# Design review: a nanobody against a YlbF family regulator

Target, the YlbF family regulator from Agrilactobacillus fermenti: MADKQLDQQLAALPADIRQALTAVTEAIAAVPTIQTYQQIEAQVKHNRPLQKQQQQLERAQKEIVAYQRIQKNKAALAAKTKADHLEKAIETDPLTIAYRQSLYEANELLEYMTHYFQAQLDKILADKDQ

Starting nanobody (VHH): QVQLVESGGGLVQAGGSLRLSCAASGFTFGVNVMYWYRQAPGKEREWVAAIFVEYGTTRYADSVKGRFTISRDNAKNTVYLQMNSLKPEDTAVYYCNVQVLQSLESLEEYWGQGTQVTVSA

Predicted starting complex, target first:
């Protein structure tokens, strides 16, 4: 729904503005900071060791709930301990750390660009009032 | 034609040191996690160390923390494992591993041939 609505709004723009937006988007995608983020995100999505740890964590979390439901508190505690170890292992994994850092840097670049566009628009509007 | 070639294995006395190398080719070295695994006779292959090459972030298995150091030399497309204070239980074939993006939707896993490390009592 959101993608189709955006596509309809873009199609309603003048052709020269659509072309300029496409050129900016393509230029942003070529920035090394953005390319690094995209590559790390793809590795996180497909890295088998990390995926296995995430699946093991999900299973351990379900075990906590299942054992609590039948009042096996020692087993629930053991499952919680396993889940805590898996959470720490995932959070300290070099790929997870790289993902967080690259996301932060990509977001900082995009925020800078947003502020730049806003400043240029303000400048244009101020010049028109003169 | 991604290739990983390990070297630097051998026979060493307990308490000694070895430095393993993993020379990589056929992909852009940098935005990758490089791994060392080992497999002792009759045991399953176990993870030893990892490095995210671009940032230099490392992680180690508990059994090797403080004794082993993983590092990289991006100019040579090479990852190292410095092994100090070696114990007989470190005896294993050591393997280098990487997962390489073929596209943003596809990841391929590659292994080296392995290098034997034998630690005598």

The site was a largely helical surface formed by two stretches of the target, roughly T36 to P49 and A89 to E105. In the starting design, the binder's CDR3 lay along the first stretch, CDR2 sat mostly on the second, around target P94, and CDR1 reached both. Residues are numbered sequentially along each chain, without an antibody numbering scheme.

Every structure and binding outcome here came from computation rather than experiment. Each mutant was made from the working design, meaning the best one so far, and compared with it.

## S106Q

Binder S106, in CDR3, only grazed target H46. The swap to glutamine was annotated as roughly neutral for predicted affinity, and serine stayed.

Q106 made the same marginal contact, which suggested that the longer side chain found little to engage. Elsewhere, binder F52 lost its contact with target L95, at no evident cost.

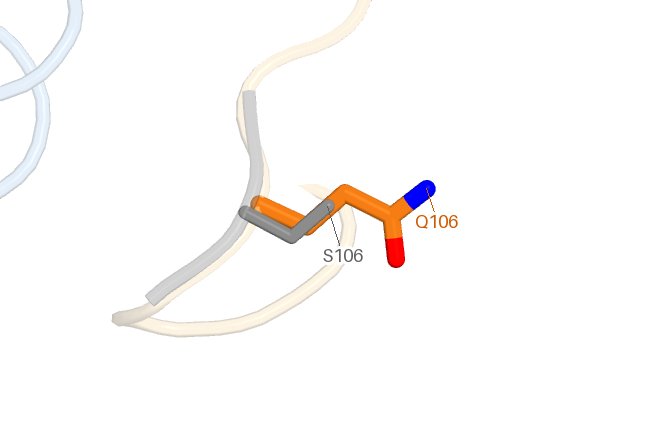
Close-up of S106Q, with the old side chain gray and the new one orange; target residues, blue in close-ups, were too distant to be drawn here. In every panel, a dashed line is a polar contact in that particular model; the text follows the consensus of the predictions, so the two can differ.

## R59W

Binder R59, in CDR2, lay against target A89, T92 and P94 and hydrogen-bonded to T92. Swapping it for tryptophan hurt predicted binding badly, and the mutant was set aside.

No reliable bound arrangement emerged. A rigid indole may have been a poor substitute for a flexible chain with a charged, hydrogen-bonding tip.

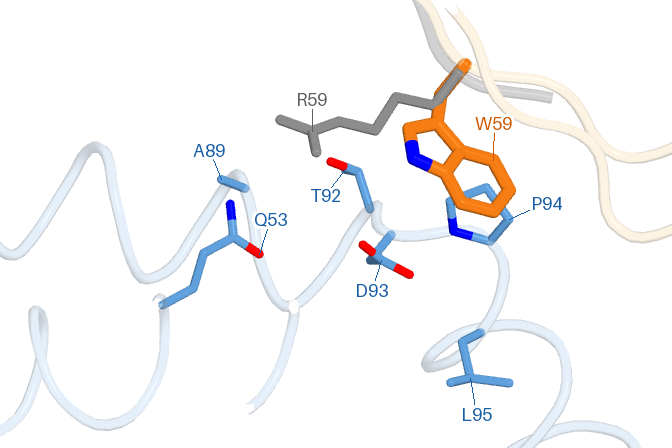
R59W laid onto the working design's pose, with target Q53, A89, T92, D93, P94 and L95.

## R59F

Phenylalanine, a smaller ring with no polar group, next replaced the same arginine beside target A89, T92 and P94. Set against the working design, this mutant was far inferior in computed binding and was dropped.

It could not be placed on the target with confidence. Phenylalanine cannot hydrogen-bond to target T92 as arginine did, which may have contributed.

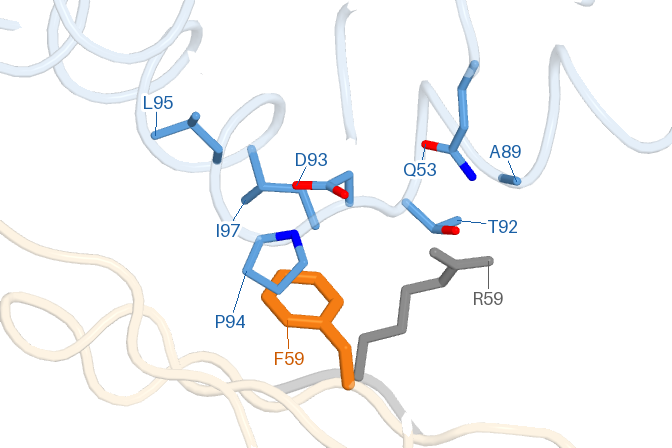
R59F laid onto the working design's pose, among target residues including A89, T92, P94 and I97.

## L104V

Binder L104, in CDR3, rested on target Q39 and A42. With L104V, predicted binding weakened sharply, so leucine was kept.

The modelled complex was too uncertain to give new contacts. Valine is shorter and branches next to the backbone, so it may have fallen short of the target helix or changed the shape of the loop.

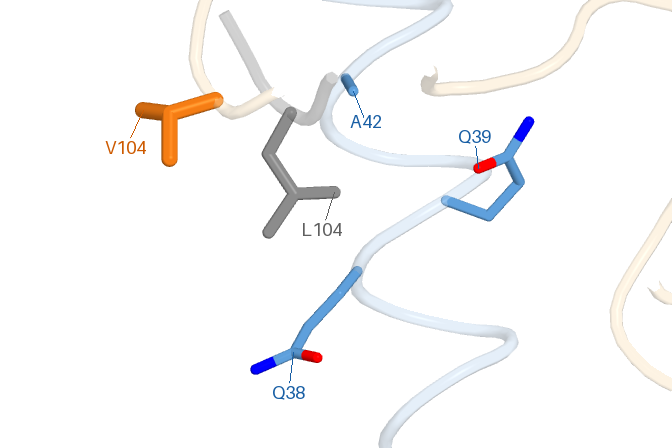
L104V with target Q38, Q39 and A42.

## L101R

Binder L101, also in CDR3, covered target Q39, A42 and Q43. After the swap to arginine, predicted affinity was greatly diminished versus the working design, which stayed as it was.

No dependable pose was found. Target A42 and the methylene groups of the two glutamines offered leucine a small nonpolar surface, where a long, charged side chain probably fitted poorly.

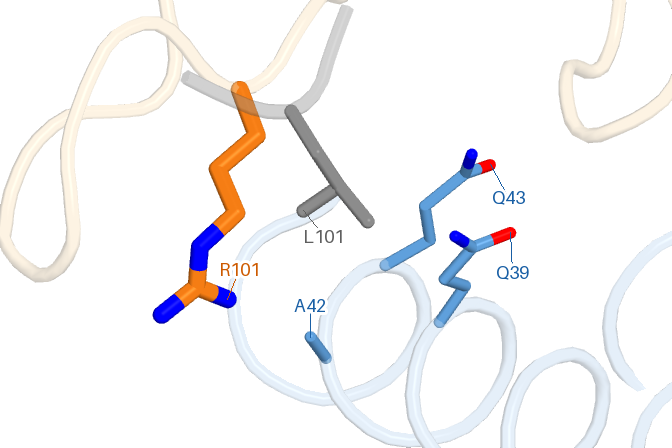
L101R laid onto the working design's pose, with target Q39, A42 and Q43.

## R59M

This swap put flexible, unbranched methionine where binder R59 had touched target A89, T92 and P94. The prediction marked it as strongly affinity-reducing, and it was not kept.

The binder's placement was again uncertain. Since methionine fared like the two aromatics, ring bulk alone seemed an unlikely explanation. All three lacked arginine's charged tip.

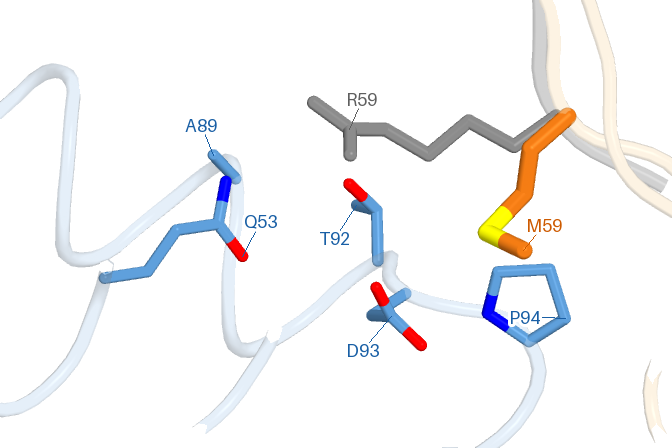
R59M laid onto the working design's pose, with target Q53, A89, T92, D93 and P94.

## E105S

Binder E105, in CDR3, formed a salt bridge with target K45. Changing it to serine did severe harm to modelled binding, and glutamate remained.

The mutant gave no trustworthy structure to inspect. Serine has neither the charge nor the reach of glutamate, so loss of the pairing with the lysine was a plausible cause, as was a change in the loop's conformation.

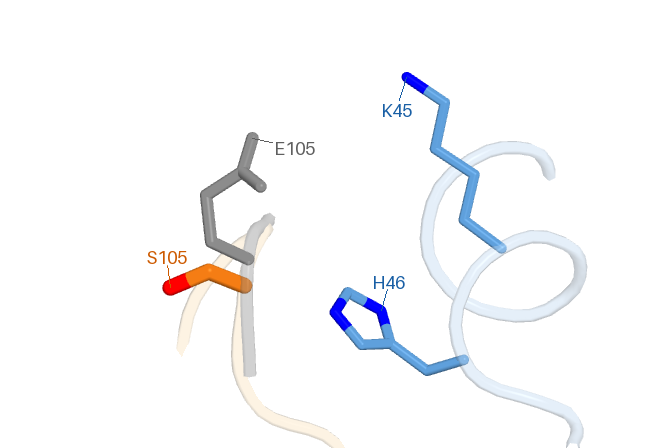
E105S with target K45 and H46.

## E109Q

Binder E109 made the other CDR3 salt bridge, with target R48. When the glutamine mutant was compared with the working design, its predicted binding was inferior, and it was discarded.

Q109 held no consistent contact with the target. Glutamine keeps nearly the same shape while removing the charge, so the attraction to target R48 was probably what had mattered.

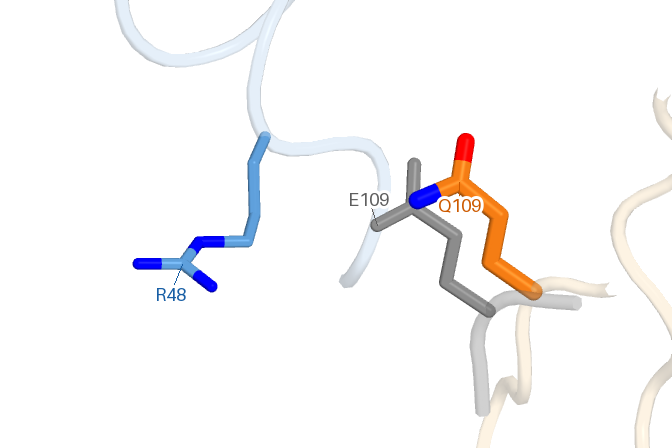
E109Q with target R48.

## R59Y

Tyrosine brought a ring with a hydroxyl to the place where binder R59 met target A89 and P94 and hydrogen-bonded to T92. With this swap, computed binding fell steeply, and arginine stayed.

No convincing bound pose resulted, so a hydrogen-bonding group alone was apparently not enough. Taken together, the four replacements pointed to a need for arginine's combination of reach, charge and hydrogen bonding, without showing which counted most.

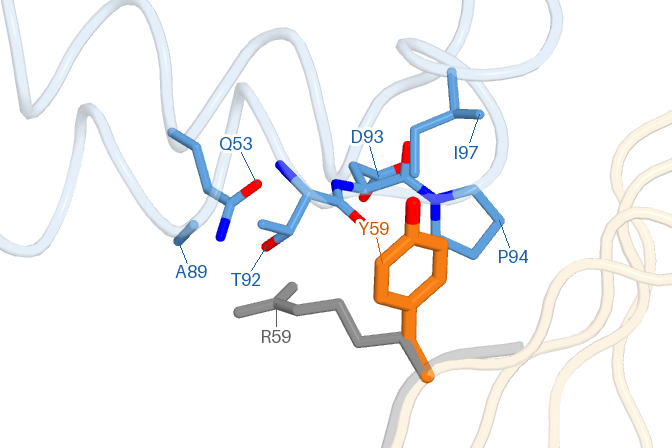
R59Y laid onto the working design's pose, among target residues including A89, T92, D93 and P94.

## T57I

Binder T57, in CDR2, sat against target P94 and I97. With isoleucine there, predicted affinity improved over the working design, and T57I was carried forward.

I57 kept both contacts and added target A98. Isoleucine is branched like threonine, but is larger and has no hydroxyl. It likely covered this nonpolar patch of proline, isoleucine and alanine more fully.

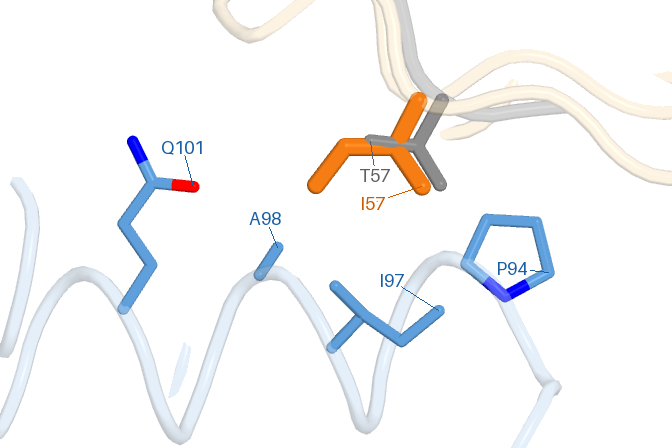
T57I with target P94, I97, A98 and Q101.

## N32L and L101I

In the working design, now carrying I57, binder N32 in CDR1 only brushed target Q43, while binder L101 lay on target Q39 and A42. The pair N32L and L101I was annotated as strongly reducing predicted affinity, and neither swap was kept.

Neither new side chain could be located reliably. Isoleucine's earlier branch point may have spoiled the fit at 101, or leucine at 32 may have disturbed CDR1. The two effects could not be separated.

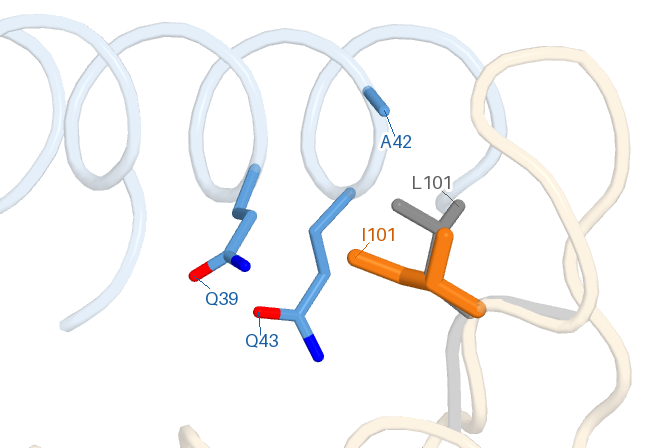
L101I with target Q39, A42 and Q43.

## T58W

Binder T58, between I57 and R59 in CDR2, made only glancing contact with target P94. Swapping it for tryptophan hurt predicted binding, so threonine was retained.

W58 found no stable partner on the target. Binder Y55 gained a contact with target E105, but binder R59 lost both its packing and its hydrogen bond with target T92, and binder L107 came away from target N47. The large ring probably acted indirectly, by shifting residues that did touch the target.

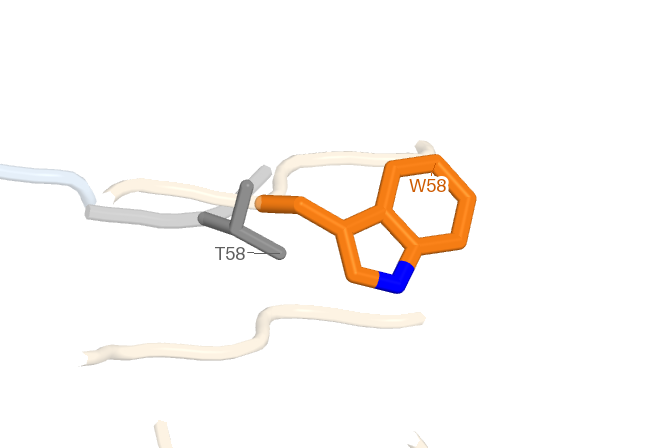
T58W, with no target residue near enough to be drawn.

## F52L and L101W

Binder F52, in CDR2, touched target I40, L95 and A98, spanning both stretches of the site, and binder L101 rested on target Q39 and A42. Set against the working design, the mutant with F52L and L101W was far inferior in predicted binding and went no further.

The nanobody was modelled in a different pose, with L52 on target A66 and Y67 and W101 on target K62 and V65. Shrinking one hydrophobic contact while enlarging another may have spoiled the fit to the original site, though neither swap could be blamed individually.

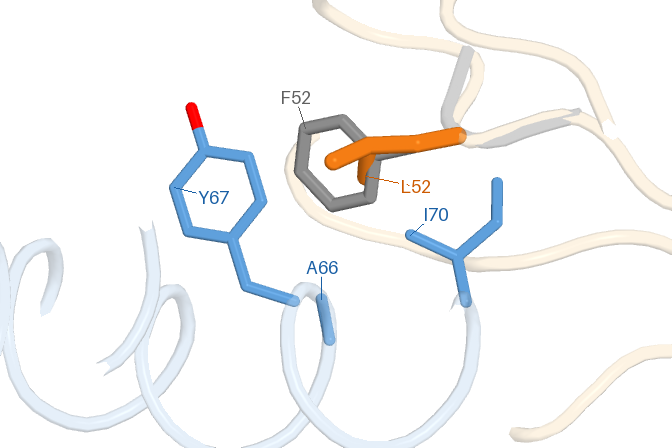
F52L, with the working design laid onto the mutant's pose and target A66, Y67 and I70 drawn.

## N32R and V33I

In CDR1, binder N32 scarcely reached target Q43, and binder V33 leaned on target L95. With N32R and V33I together, modelled binding weakened greatly, and the working design was unchanged.

The pose was too uncertain for contacts to explain the result. A long, charged residue at 32 or a bulkier branched one at 33 could each have crowded the loop.

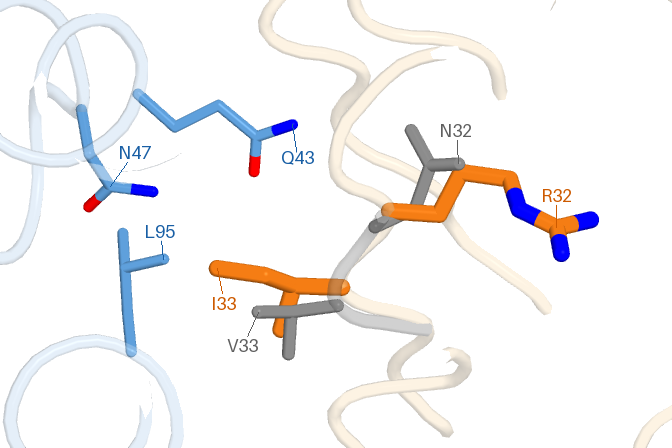
V33I and N32R laid onto the working design's pose, with target Q43, N47 and L95.

## N32T and V33M

Binder N32, at the edge of target Q43, became threonine, and binder V33, on target L95, became methionine. Predicted affinity improved over the working design, and both swaps were carried forward.

T32 still only grazed target Q43, whereas M33 reached target P94 as well as L95. Binder F52 also picked up target P94, and binder Q99 gained a backbone hydrogen bond with target Q43, while binder L107 lost its contact with that glutamine. Methionine's long, flexible chain may have filled out the hydrophobic cluster, but neither swap was tested alone, so the gain belonged to the pair.

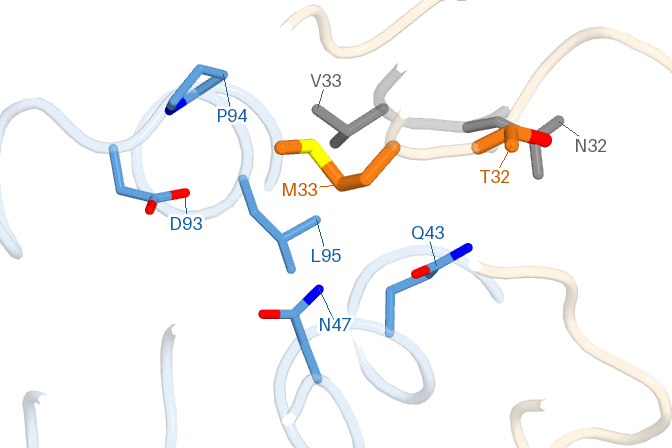
V33M and N32T with target Q43, N47, D93, P94 and L95.

## The final design: N32T, V33M and T57I

Best design overall: QVQLVESGGGLVQAGGSLRLSCAASGFTFGVTMMYWYRQAPGKEREWVAAIFVEYGITRYADSVKGRFTISRDNAKNTVYLQMNSLKPEDTAVYYCNVQVLQSLESLEEYWGQGTQVTVSA

With these three swaps, predicted binding was far better than at the start. Confidence in the modelled interface was moderate.

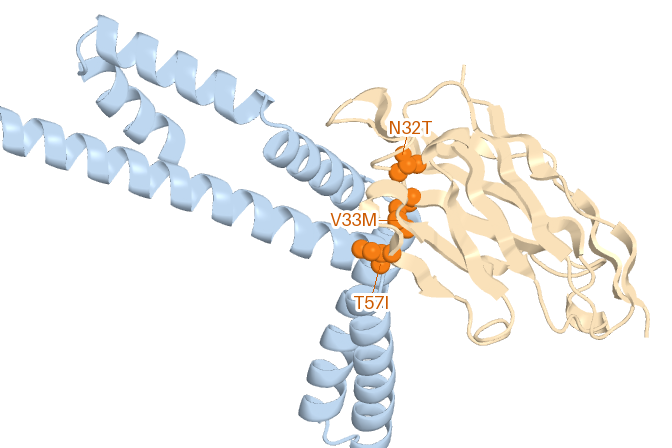
The whole final complex, with the target pale blue, the binder pale orange and the side chains changed by N32T, V33M and T57I as orange spheres.

## What this target wants from a binder

The predictions favored nonpolar coverage of target I40, P94, L95, I97 and A98. Binder F52 and Y55 supplied aromatic rings there, and both gains came with added packing on that patch: isoleucine at 57, and methionine at 33 together with threonine at 32.

Around target Q39 and A42, they favored keeping leucine at binder positions 101 and 104. Nearby, binder V31 and Q99 made backbone hydrogen bonds with target Q43, binder Y35 hydrogen-bonded to target N47, and binder L107 lay on target H46 and N47. Those four positions, like Y55, were never varied.

They also favored arginine at binder 59 and glutamate at binder 105 and 109, although the reasons were less certain than the preferences. In the final model, R59 still touched target T92 and P94 but lacked its hydrogen bond, binder E105 made a backbone hydrogen bond with target H46, and neither original salt bridge appeared.

The single binder swaps to avoid, by these predictions, were aromatics or methionine at 59, arginine at 101, valine at 104, serine at 105, glutamine at 109, and tryptophan at 58, even though that position hardly touched the target. N32L with L101I, F52L with L101W, and N32R with V33I were disfavored as pairs, and their individual effects remained unknown.